# Side-chain changes in a minibinder against a Bacteroidota acetyltransferase-like enzyme

Target, an acetyltransferase-like enzyme of the isoleucine patch superfamily: MKNRFKQRMILIRNRWGLSNSVQRCRESTVSITGNLIGTTVRVRGRSTVIIPRGSRVRDAQILVQGNDNRLEFGPGVKFTGTIELFGDGNTLRIGKDTKIAGANFIVHGGTKVEVGPACYISTQVDVRTTDSHSILDSDGIRINPDNDVYIGEHVWLGRMVSVLKGARINAGSMIGTMSLVTGTIPANVIAAGVPARPIRAGISWTKDKPGRDV

Starting design, a helical minibinder of 91 residues: SDEELVQSFFDFVNDKDSVKTQLEKIRFLLKRAMQLLENGLDPDVVFRIAKVIFAQMMKVLEKLSDENEAAFEEVLDMLEELLKKVYEAMQ

Here is the predicted structure of the unmutated complex.
């Protein structure tokens, strides 16, 4: 009798994501008042994590390891995916009301990723400030240093977009599916390709479903 | 505030109540949570309430007697329905 109820409770727990894990050390500052659903958060070192009320973090794995790192969500952020801040002095900020349906953020080397408010970031998106390994010239000097990433307000990243170290996507732009962003994308454009280039200027976009007359 | 609301659900059930009394309170909380969802409360807040109720039901299960199995099954059915509605509202 009790075994069938126990099994049913386990199935409910698993199906609806009623388990979360938040692991932190004494030196960390962790303020999570947003809703966690099936999410793991690990903070190792003297770093800050802020996930405020009104945010939802679903099916996510978040690792912050090192000192003086800062992960901060604005209110109303909806996030699914993975976040890794590794090393010291890294920052990831995700602005108010941005929805991220499935993205992997890798922020290393004391770099900053800023994502503006009201963005839509689709699934299988990769955002990296690092190549993780060194590329050396003939004199043994690293030529691929880590660098910041900037995503402006009201940016739409299509499915399977990669945003690499040093990229800057200015406000209002849409990045087409499977594009690779390595440089600067002007505001209010559609950009696409490998590497991404503007293909149409003077655009705006909305999350609203199109009507027949749109 | 939403935190005060969620805390009120947690505080409503006393671990020292009899199993029967705890199940009666859990049934009431599940009905209230469904009403809140139907009246437009943020489904993320209702999900946090459902987590509190689920945790309490795990504690009740540890002490569950044969005479209370029907009541436990009823509240378990109610919890699943609540979670289904919350999940649909989140989509």
């Amino acid at each position: 009798m009790k075994n069938r109820f126990k099994q049913r409770m386990i199935l409910i727990r698993n199906r609806w994501g009623l388990s979360n894990s938040v692991q932190r050390c004494r030196e960390s500052t962790v303020s999570i008042t947003g809703n966690l659903i099936g999410t793991t958060v690990r903070v190792r070192g003297r770093s800050t994590v802020i996930i405020p009320r009104g945010s939802r973090v679903r099916d996510a794995q978040i690792l912050v390891q090192g000192n003086d790192n800062r992960l901060e969500f604005g209110p109303g952020v909806k996030f699914t995916g993975t976040i890794e801040l590794f090393g010291d002095g890294n920052t990831l900020r995700i602005g108010k009301d941005t929805k991220i349906a499935g993205a992997n953020f890798i922020v290393h080397g004391g770099t900053k990723v800023e994502v503006g408010p009201a963005c839509y970031i689709s699934t299988q998106v990769d955002v990296r400030t690092t190549d993780s390994h060194s590329i050396l010239d003939s004199d043994g000097i690293r030529i691929n240093p880590d660098n910041d990433v900037y995503i402006g307000e009201h940016v739409w990243l299509g499915r399977m977009v990669s945003v690499l170290k040093g990229a800057r996507i200015n406000a209002g732009s849409m990045i087409g599916t499977m594009s690779l962003v390595t440089g600067t994308i002007p505001a209010n454009v559609i950009a696409a390709g490998v590497p991404a280039r503007p293909i149409r200027a003077g655009i705006s976009w909305t999350k609203d479903k199109p009507g027949r007359d749109v | 505030s939403d935190e005060e609301l969620v805390q009120s659900f947690f505080d409503f059930v006393n671990d020292k109540d009899s199993v029967k009394t705890q199940l009666e309170k859990i049934r009431f909380l599940l009905k209230r949570a469904m009403q809140l969802l139907e009246n437009g409360l943020d489904p993320d807040v209702v999900f946090r309430i459902a987590k509190v109720i689920f945790a309490q039901m795990m504690k009740v299960l540890e002490k569950l007697s044969d005479e209370n199995e029907a009541a436990f099954e009823e509240v378990l059915d109610m919890l699943e329905e609540l979670l289904k509605k919350v999940y649909e509202a989140m989509q």

The site has two parts. Near the target's N-terminus, a helical stretch presents nonpolar Phe5, Met9, Ile12 and Trp16 among basic residues such as Arg4, Lys6 and Arg8. Beyond Leu18, in a loop, the target's strands contribute Asn35, Leu36, Ile37, Arg56 and Arg58. The binder meets these surfaces mainly with its third and fourth helices.

All structures and outcomes here are computed, and none has been checked by experiment. Each candidate is compared with the parent, the best design up to that point.

## F47H

If the binder takes on F47H, its engagement with the target is predicted to be enhanced. In the third helix, Phe47 rests against the target's Leu18 and Ile37. Histidine keeps those contacts and adds hydrogen bonds to the target's Asn35 and the backbone of Trp16. The binder's Asp44 and Lys51 also gain hydrogen bonds to that asparagine.

A flat ring with polar nitrogens seems to suit a spot where nonpolar side chains lie beside hydrogen-bonding groups. This candidate becomes the parent.

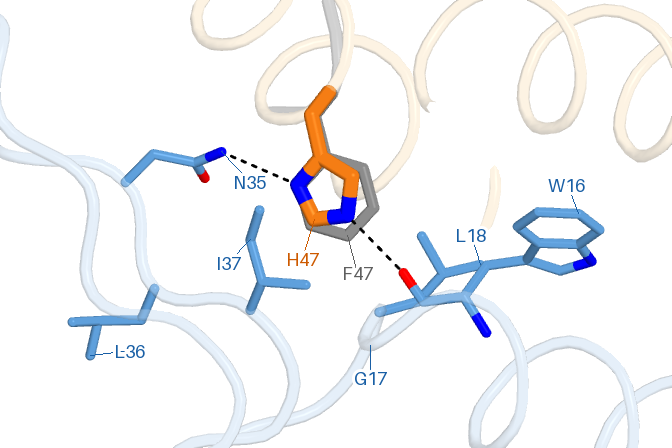
F47H, with the old side chain in gray, the new one in orange, and target residues including Trp16, Leu18, Asn35 and Ile37 in blue. These views use one predicted model apiece and draw its polar contacts as dashes; the text follows the consensus of the predictions, so the two can differ.

## D44E/Y87V

Bearing D44E/Y87V, the binder is expected to bind less strongly. Glu44, in the third helix, keeps the salt bridge to the target's Arg56 but loses aspartate's side-chain hydrogen bond to Asn35. In the fourth helix, Val87 still touches the target's Trp16, yet lacks tyrosine's hydrogen bond to that residue's backbone and its contact with Arg58. Either loss could matter, and the parent stays.

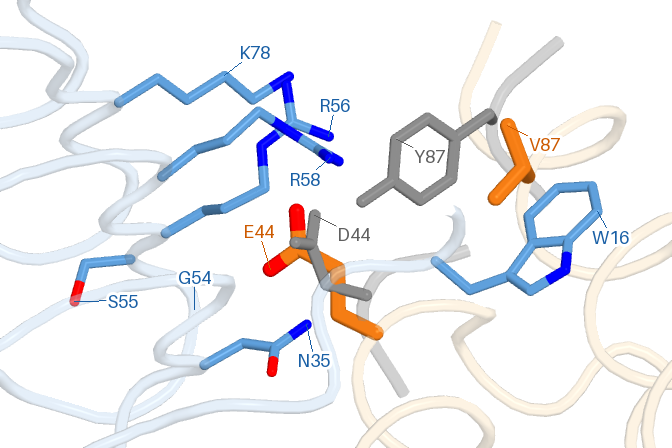
D44E/Y87V with target residues including Trp16, Asn35, Arg56 and Arg58.

## L76M

Within the binder, L76M increases predicted affinity. Leucine and methionine at this fourth-helix position both lie against the target's Phe5, Arg8 and Met9. The flexible methionine may fit more comfortably, but the contacts do not explain the gain. The change is carried forward.

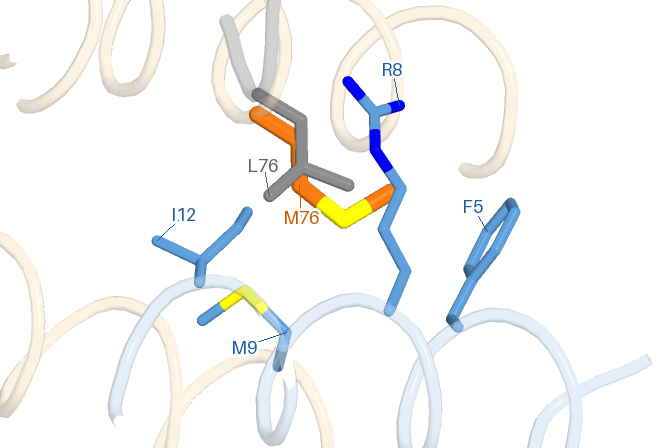
L76M beside the target's Phe5, Arg8, Met9 and Ile12.

## H47N/F54H

With H47N/F54H in place, modelled binding falls sharply. Asn47 only grazes the target's Leu18 and Ile37, and the histidine's hydrogen bonds are gone. The binder's Asp44 and Lys51 also lose hydrogen bonds to target Asn35. Further along the third helix, His54 retains phenylalanine's contacts with the target's Met9, Arg13 and Leu18 and adds a hydrogen bond to the Met9 backbone.

The losses cluster around position 47, suggesting that polarity alone is not enough there, although a polar ring at 54 may carry its own cost. Neither change is kept.

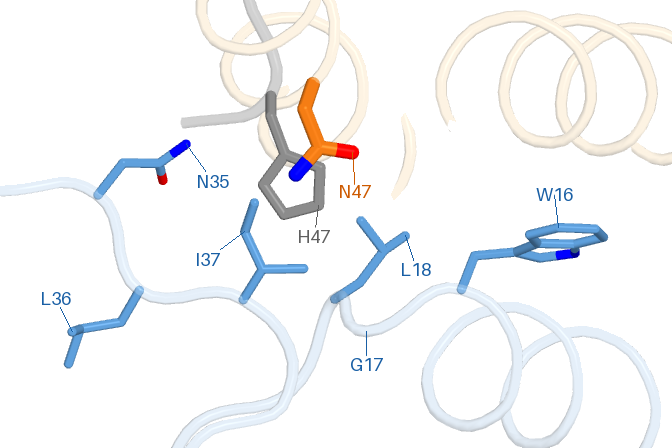
H47N with target residues including Trp16, Leu18, Asn35 and Ile37.

## H47F/A50K

If the binder takes on H47F/A50K, its engagement is predicted to be severely impaired. Phe47 still meets the target's Leu18 and Ile37 but cannot supply histidine's hydrogen bonds. One turn along the helix, Ala50 only brushes the target's Leu18, and lysine makes similarly faint contact with Leu18 and Trp16. Placing a charge by these nonpolar groups may add to the cost of undoing F47H. The parent stands.

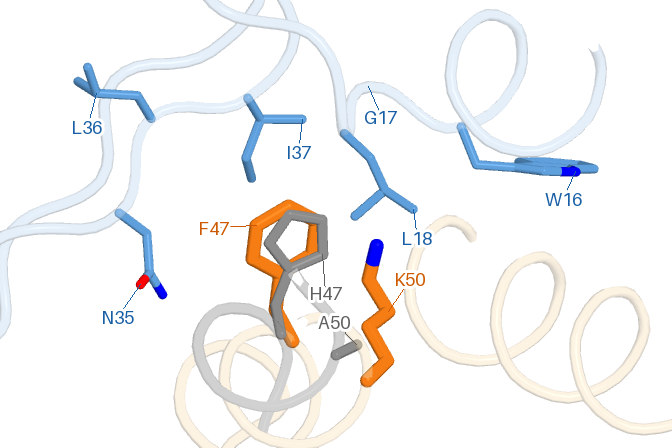
H47F/A50K near the target's Trp16, Leu18, Asn35 and Ile37.

## F10A/D15P

Bearing F10A/D15P, the binder is expected to bind more strongly. Position 10 sits in its first helix and position 15 in a loop, and neither makes lasting contact with the target before or after. Proline restricts backbone motion, so an effect on the binder's own fold is possible, but the interface offers no explanation. Both changes join the parent.

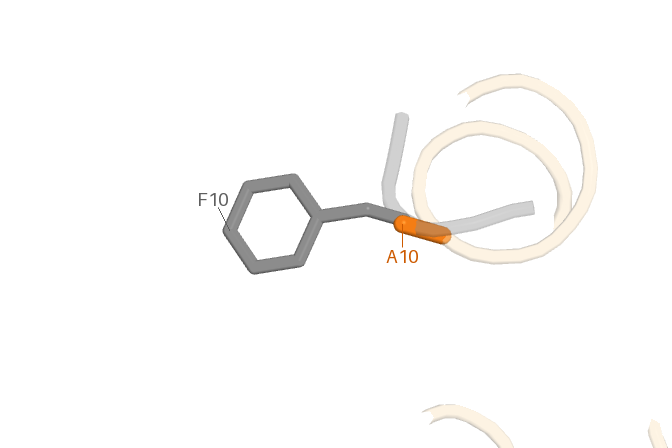
F10A, with no target residue near enough to be drawn.

## E69A/M90Q

Within the binder, E69A/M90Q greatly decreases computed affinity. The changes lie at opposite ends of the fourth helix. Ala69 touches the target's Met1 and Phe5, as glutamate does. Gln90 forms hydrogen bonds with the target's Arg56 and Arg58 but gives up methionine's contact with Ile37, while the binder's His47 loses its hold on target Asn35. The contacts point toward position 90, though this pair alone cannot settle the cause. The candidate is set aside.

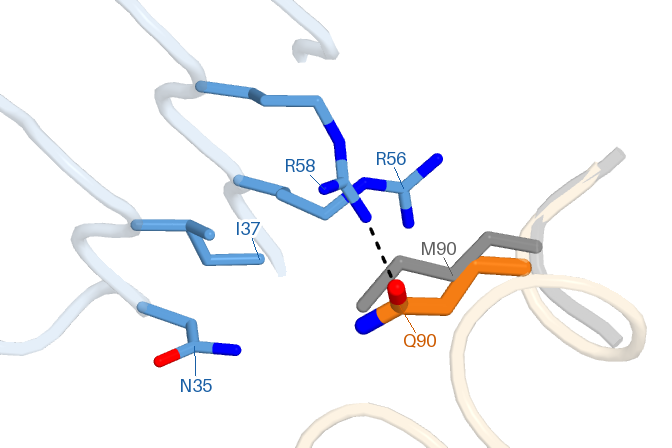
M90Q with the target's Asn35, Ile37, Arg56 and Arg58.

## E69A

With only E69A in place, predicted binding stays about level. Alanine keeps the contacts with the target's Met1 and Phe5, so the glutamate's charge appears to contribute little in this parent, which is retained.

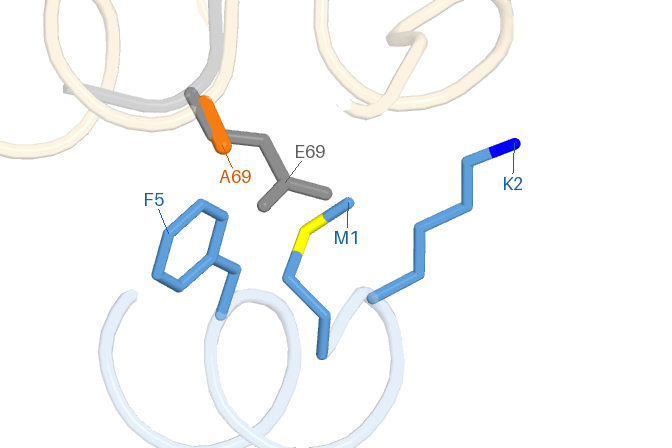
E69A beside the target's Met1, Lys2 and Phe5.

## E80R/L83N

If the binder takes on E80R/L83N, its engagement is expected to be greatly impaired. In the parent's fourth helix, Glu80 forms a salt bridge with the target's Arg8 and touches Ile12, while binder Leu83 covers the target's Trp16 and Leu18.

The candidate cannot be placed reliably on the target, so its contacts are unknown. Plausibly, arginine meets a repelling charge and asparagine serves a nonpolar patch poorly. Both changes are dropped.

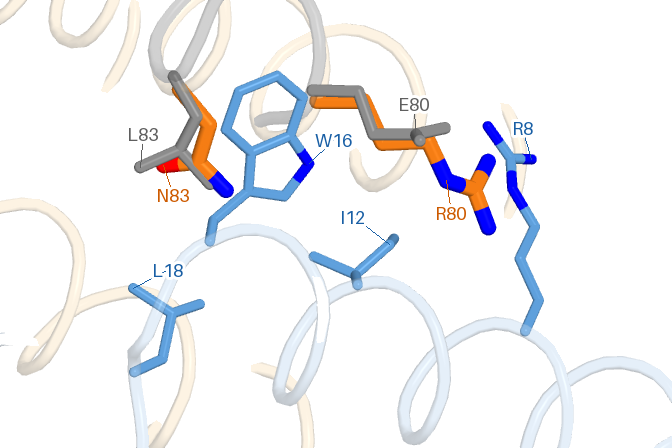
E80R/L83N laid onto the parent's pose, with the target's Arg8, Ile12, Trp16 and Leu18.

## M90Q

Bearing M90Q alone, the binder is predicted to bind far less strongly. Glutamine again gains a hydrogen bond to the target's Arg58 and loses Ile37. The binder's His47 also lets go of target Asn35, and its Tyr87 no longer bonds to the target's Trp16 backbone.

This change is enough to account for the fall with E69A/M90Q. A new hydrogen bond need not repay the loss of nonpolar packing and the disturbance of nearby contacts. The parent keeps Met90.

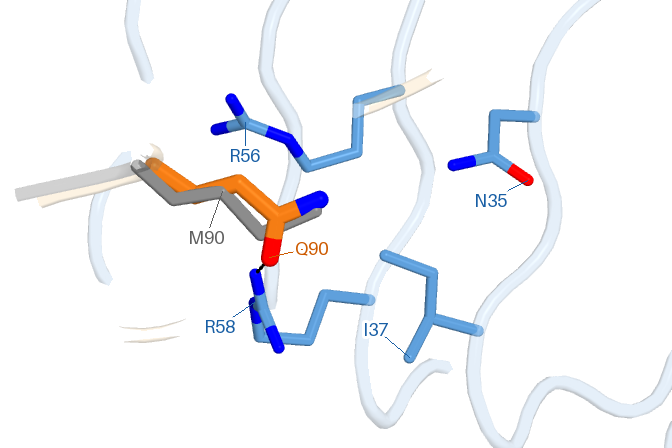
M90Q among the target's Asn35, Ile37, Arg56 and Arg58.

## H47F/M90R

Within the binder, H47F/M90R sharply decreases modelled affinity. Of histidine's target partners, Phe47 retains only Leu18. Arg90 finds no stable contact where methionine meets the target's Ile37 and Arg56, perhaps because nearby arginines repel it. The binder's Asp44 also parts from target Asn35. Both changes remove contacts, and neither is kept.

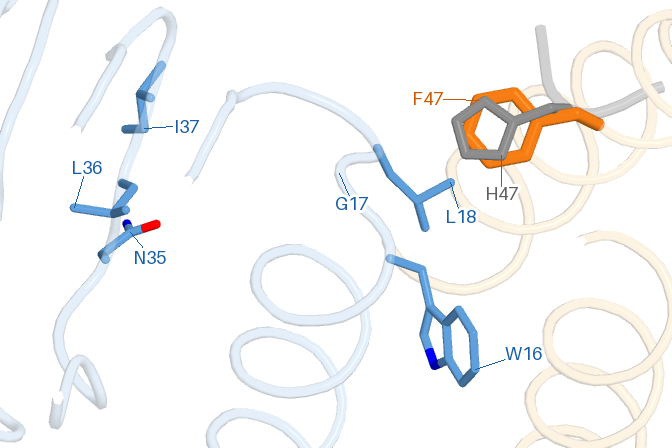
H47F with target residues including Trp16, Leu18, Asn35 and Ile37.

## L61V

With L61V in place, computed binding is essentially level. Near the end of the third helix, the smaller valine still reaches leucine's partners, the target's Phe5 and Lys6. Elsewhere, gains and losses may offset each other: for example, binder Glu62 gains a salt bridge to target Lys6, while binder Lys84 leaves target Trp16. The parent is unchanged.

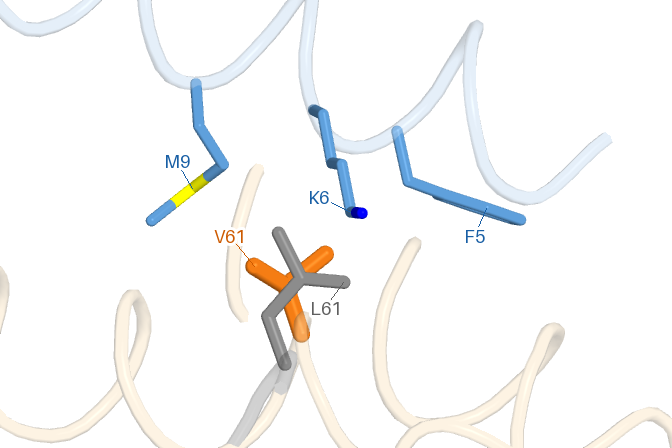
L61V beside the target's Phe5, Lys6 and Met9.

## L61F

If the binder takes on L61F, its engagement is expected to be roughly preserved. The larger ring adds the target's Lys2 to the contacts with Phe5 and Lys6, while the binder's Met58 loses touch with target Met9. Position 61 thus seems to tolerate nonpolar side chains of different sizes. Leu61 stays.

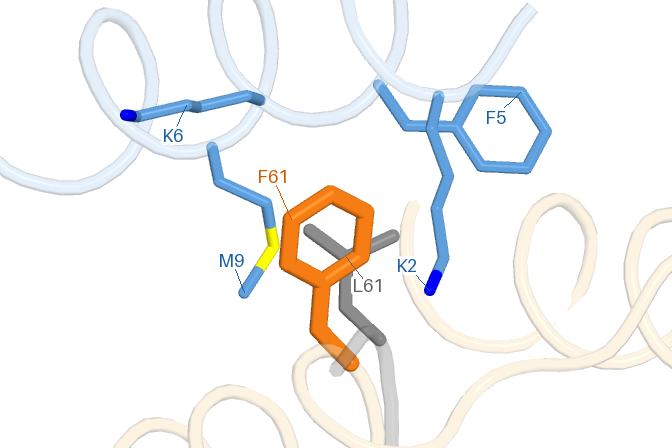
L61F beside the target's Lys2, Phe5, Lys6 and Met9.

## D77P/M90R

Bearing D77P/M90R, the binder is predicted to bind much less strongly. Proline removes Asp77's salt bridge to the target's Arg8 and, lacking a backbone amide hydrogen, may distort the fourth helix. Arg90 again fails to replace methionine's contacts, and the binder's Asp44 loses its salt bridge to target Arg56. The two effects cannot be separated here, and the parent stands.

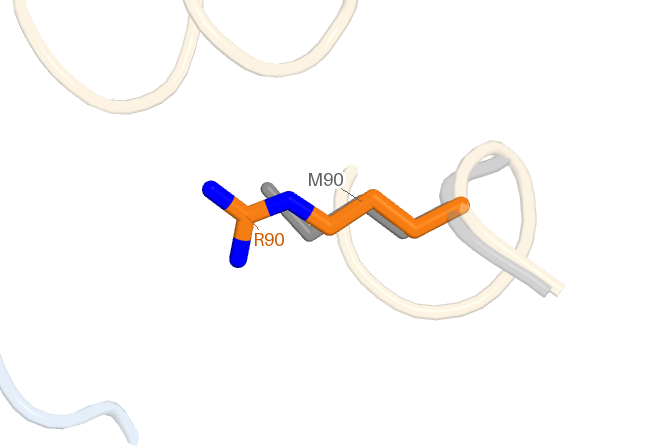
M90R, with the parent laid onto the candidate's pose and no target residue near enough to be drawn.

## R48K/M76S

Within the binder, R48K/M76S increases predicted affinity. Lys48, in the third helix, keeps arginine's contact with the target's Asn35 and adds a hydrogen bond to the backbone of Thr33. The binder's Ser76 touches only target Arg8, giving up Phe5 and Met9. Meanwhile, the binder's Asp66 and Glu69 gain salt bridges to target Lys2.

The new polar contacts may outweigh the lost packing, but neither change can be credited alone. This candidate becomes the parent.

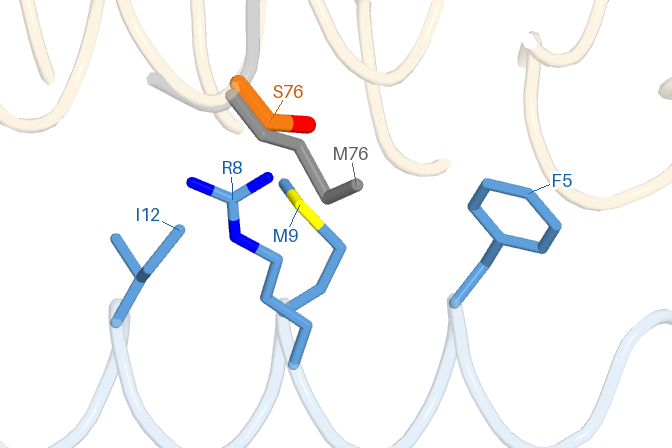
M76S with the target's Phe5, Arg8, Met9 and Ile12.

## E73W

With E73W in place, modelled binding stays about level. In the fourth helix, Glu73 forms salt bridges with the target's Arg4 and Arg8 and touches Phe5. Tryptophan lies against the same residues without pairing charges, while the binder's Ser76 and Glu80 gain hydrogen bonds to target Arg8 and Trp16, respectively. The exchange appears even, and the parent keeps Glu73.

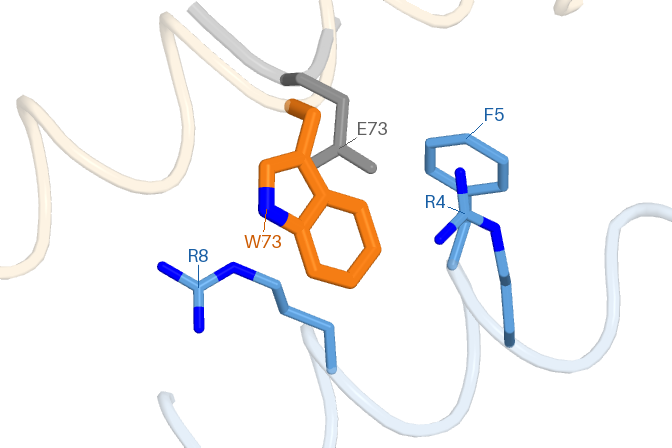
E73W beside the target's Arg4, Phe5 and Arg8.

## E62M/M90W

If the binder takes on E62M/M90W, its engagement is predicted to be strongly impaired. Position 62, in the third helix, has no persistent target contact with either side chain. Trp90 meets the target's Ile37 and Arg56, just as methionine does, so the contacts leave the drop unexplained. The rigid ring may fit poorly, although an effect of E62M cannot be excluded. Neither change is kept.

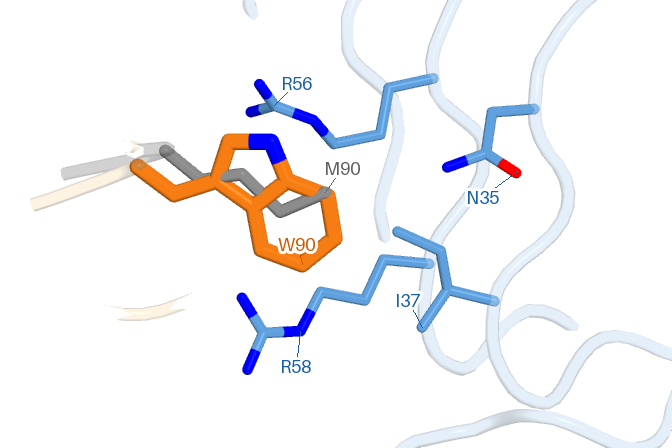
M90W with the target's Asn35, Ile37, Arg56 and Arg58.

## F10A/D15P/F47H/R48K/L76S

The best design of the series carries these changes relative to the start. Its predicted binding is far better than the starting design's, and its interface is modelled with confidence.

Final sequence: SDEELVQSFADFVNPKDSVKTQLEKIRFLLKRAMQLLENGLDPDVVHKIAKVIFAQMMKVLEKLSDENEAAFEEVSDMLEELLKKVYEAMQ

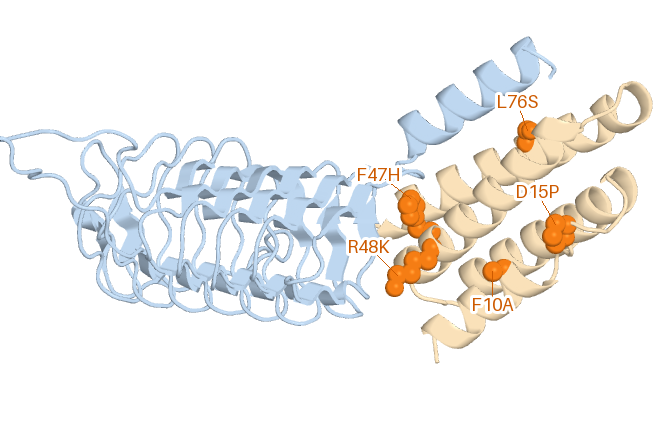
The whole complex, with the target in pale blue, the binder in pale orange, and side chains that differ from the start as orange spheres.

## What this target wants from a binder

Where the target's helical stretch meets its strands, the predictions favor histidine at binder position 47, combining nonpolar contact with hydrogen bonds to target Asn35 and the Trp16 backbone. The binder's Asp44, Lys48 and Lys51 surround the same asparagine, and its Tyr87 also bonds to the target's backbone. At position 90 they favor methionine, a flexible nonpolar chain against target Ile37 and Arg56.

Along the target's helical stretch, the favored design covers Phe5, Met9, Trp16 and nearby Leu18 with nonpolar side chains at binder positions 54, 57, 58, 61, 72 and 83. Acidic residues at 66, 69, 73, 77 and 80 meet the target's Lys2, Arg4 and Arg8. There is latitude here: 61 accepts valine or phenylalanine, 73 accepts tryptophan, and improved candidates carry either methionine or serine at 76. Away from the interface, the binder's Ala10 and Pro15 are favored as a pair.

The predictions argue most directly against glutamine at 90. On the evidence of paired changes, they also discourage replacing His47, putting arginine or tryptophan at 90, lengthening Asp44 while shrinking Tyr87, and introducing positive charge at 50 or 80, a polar residue at 54 or 83, or proline at 77.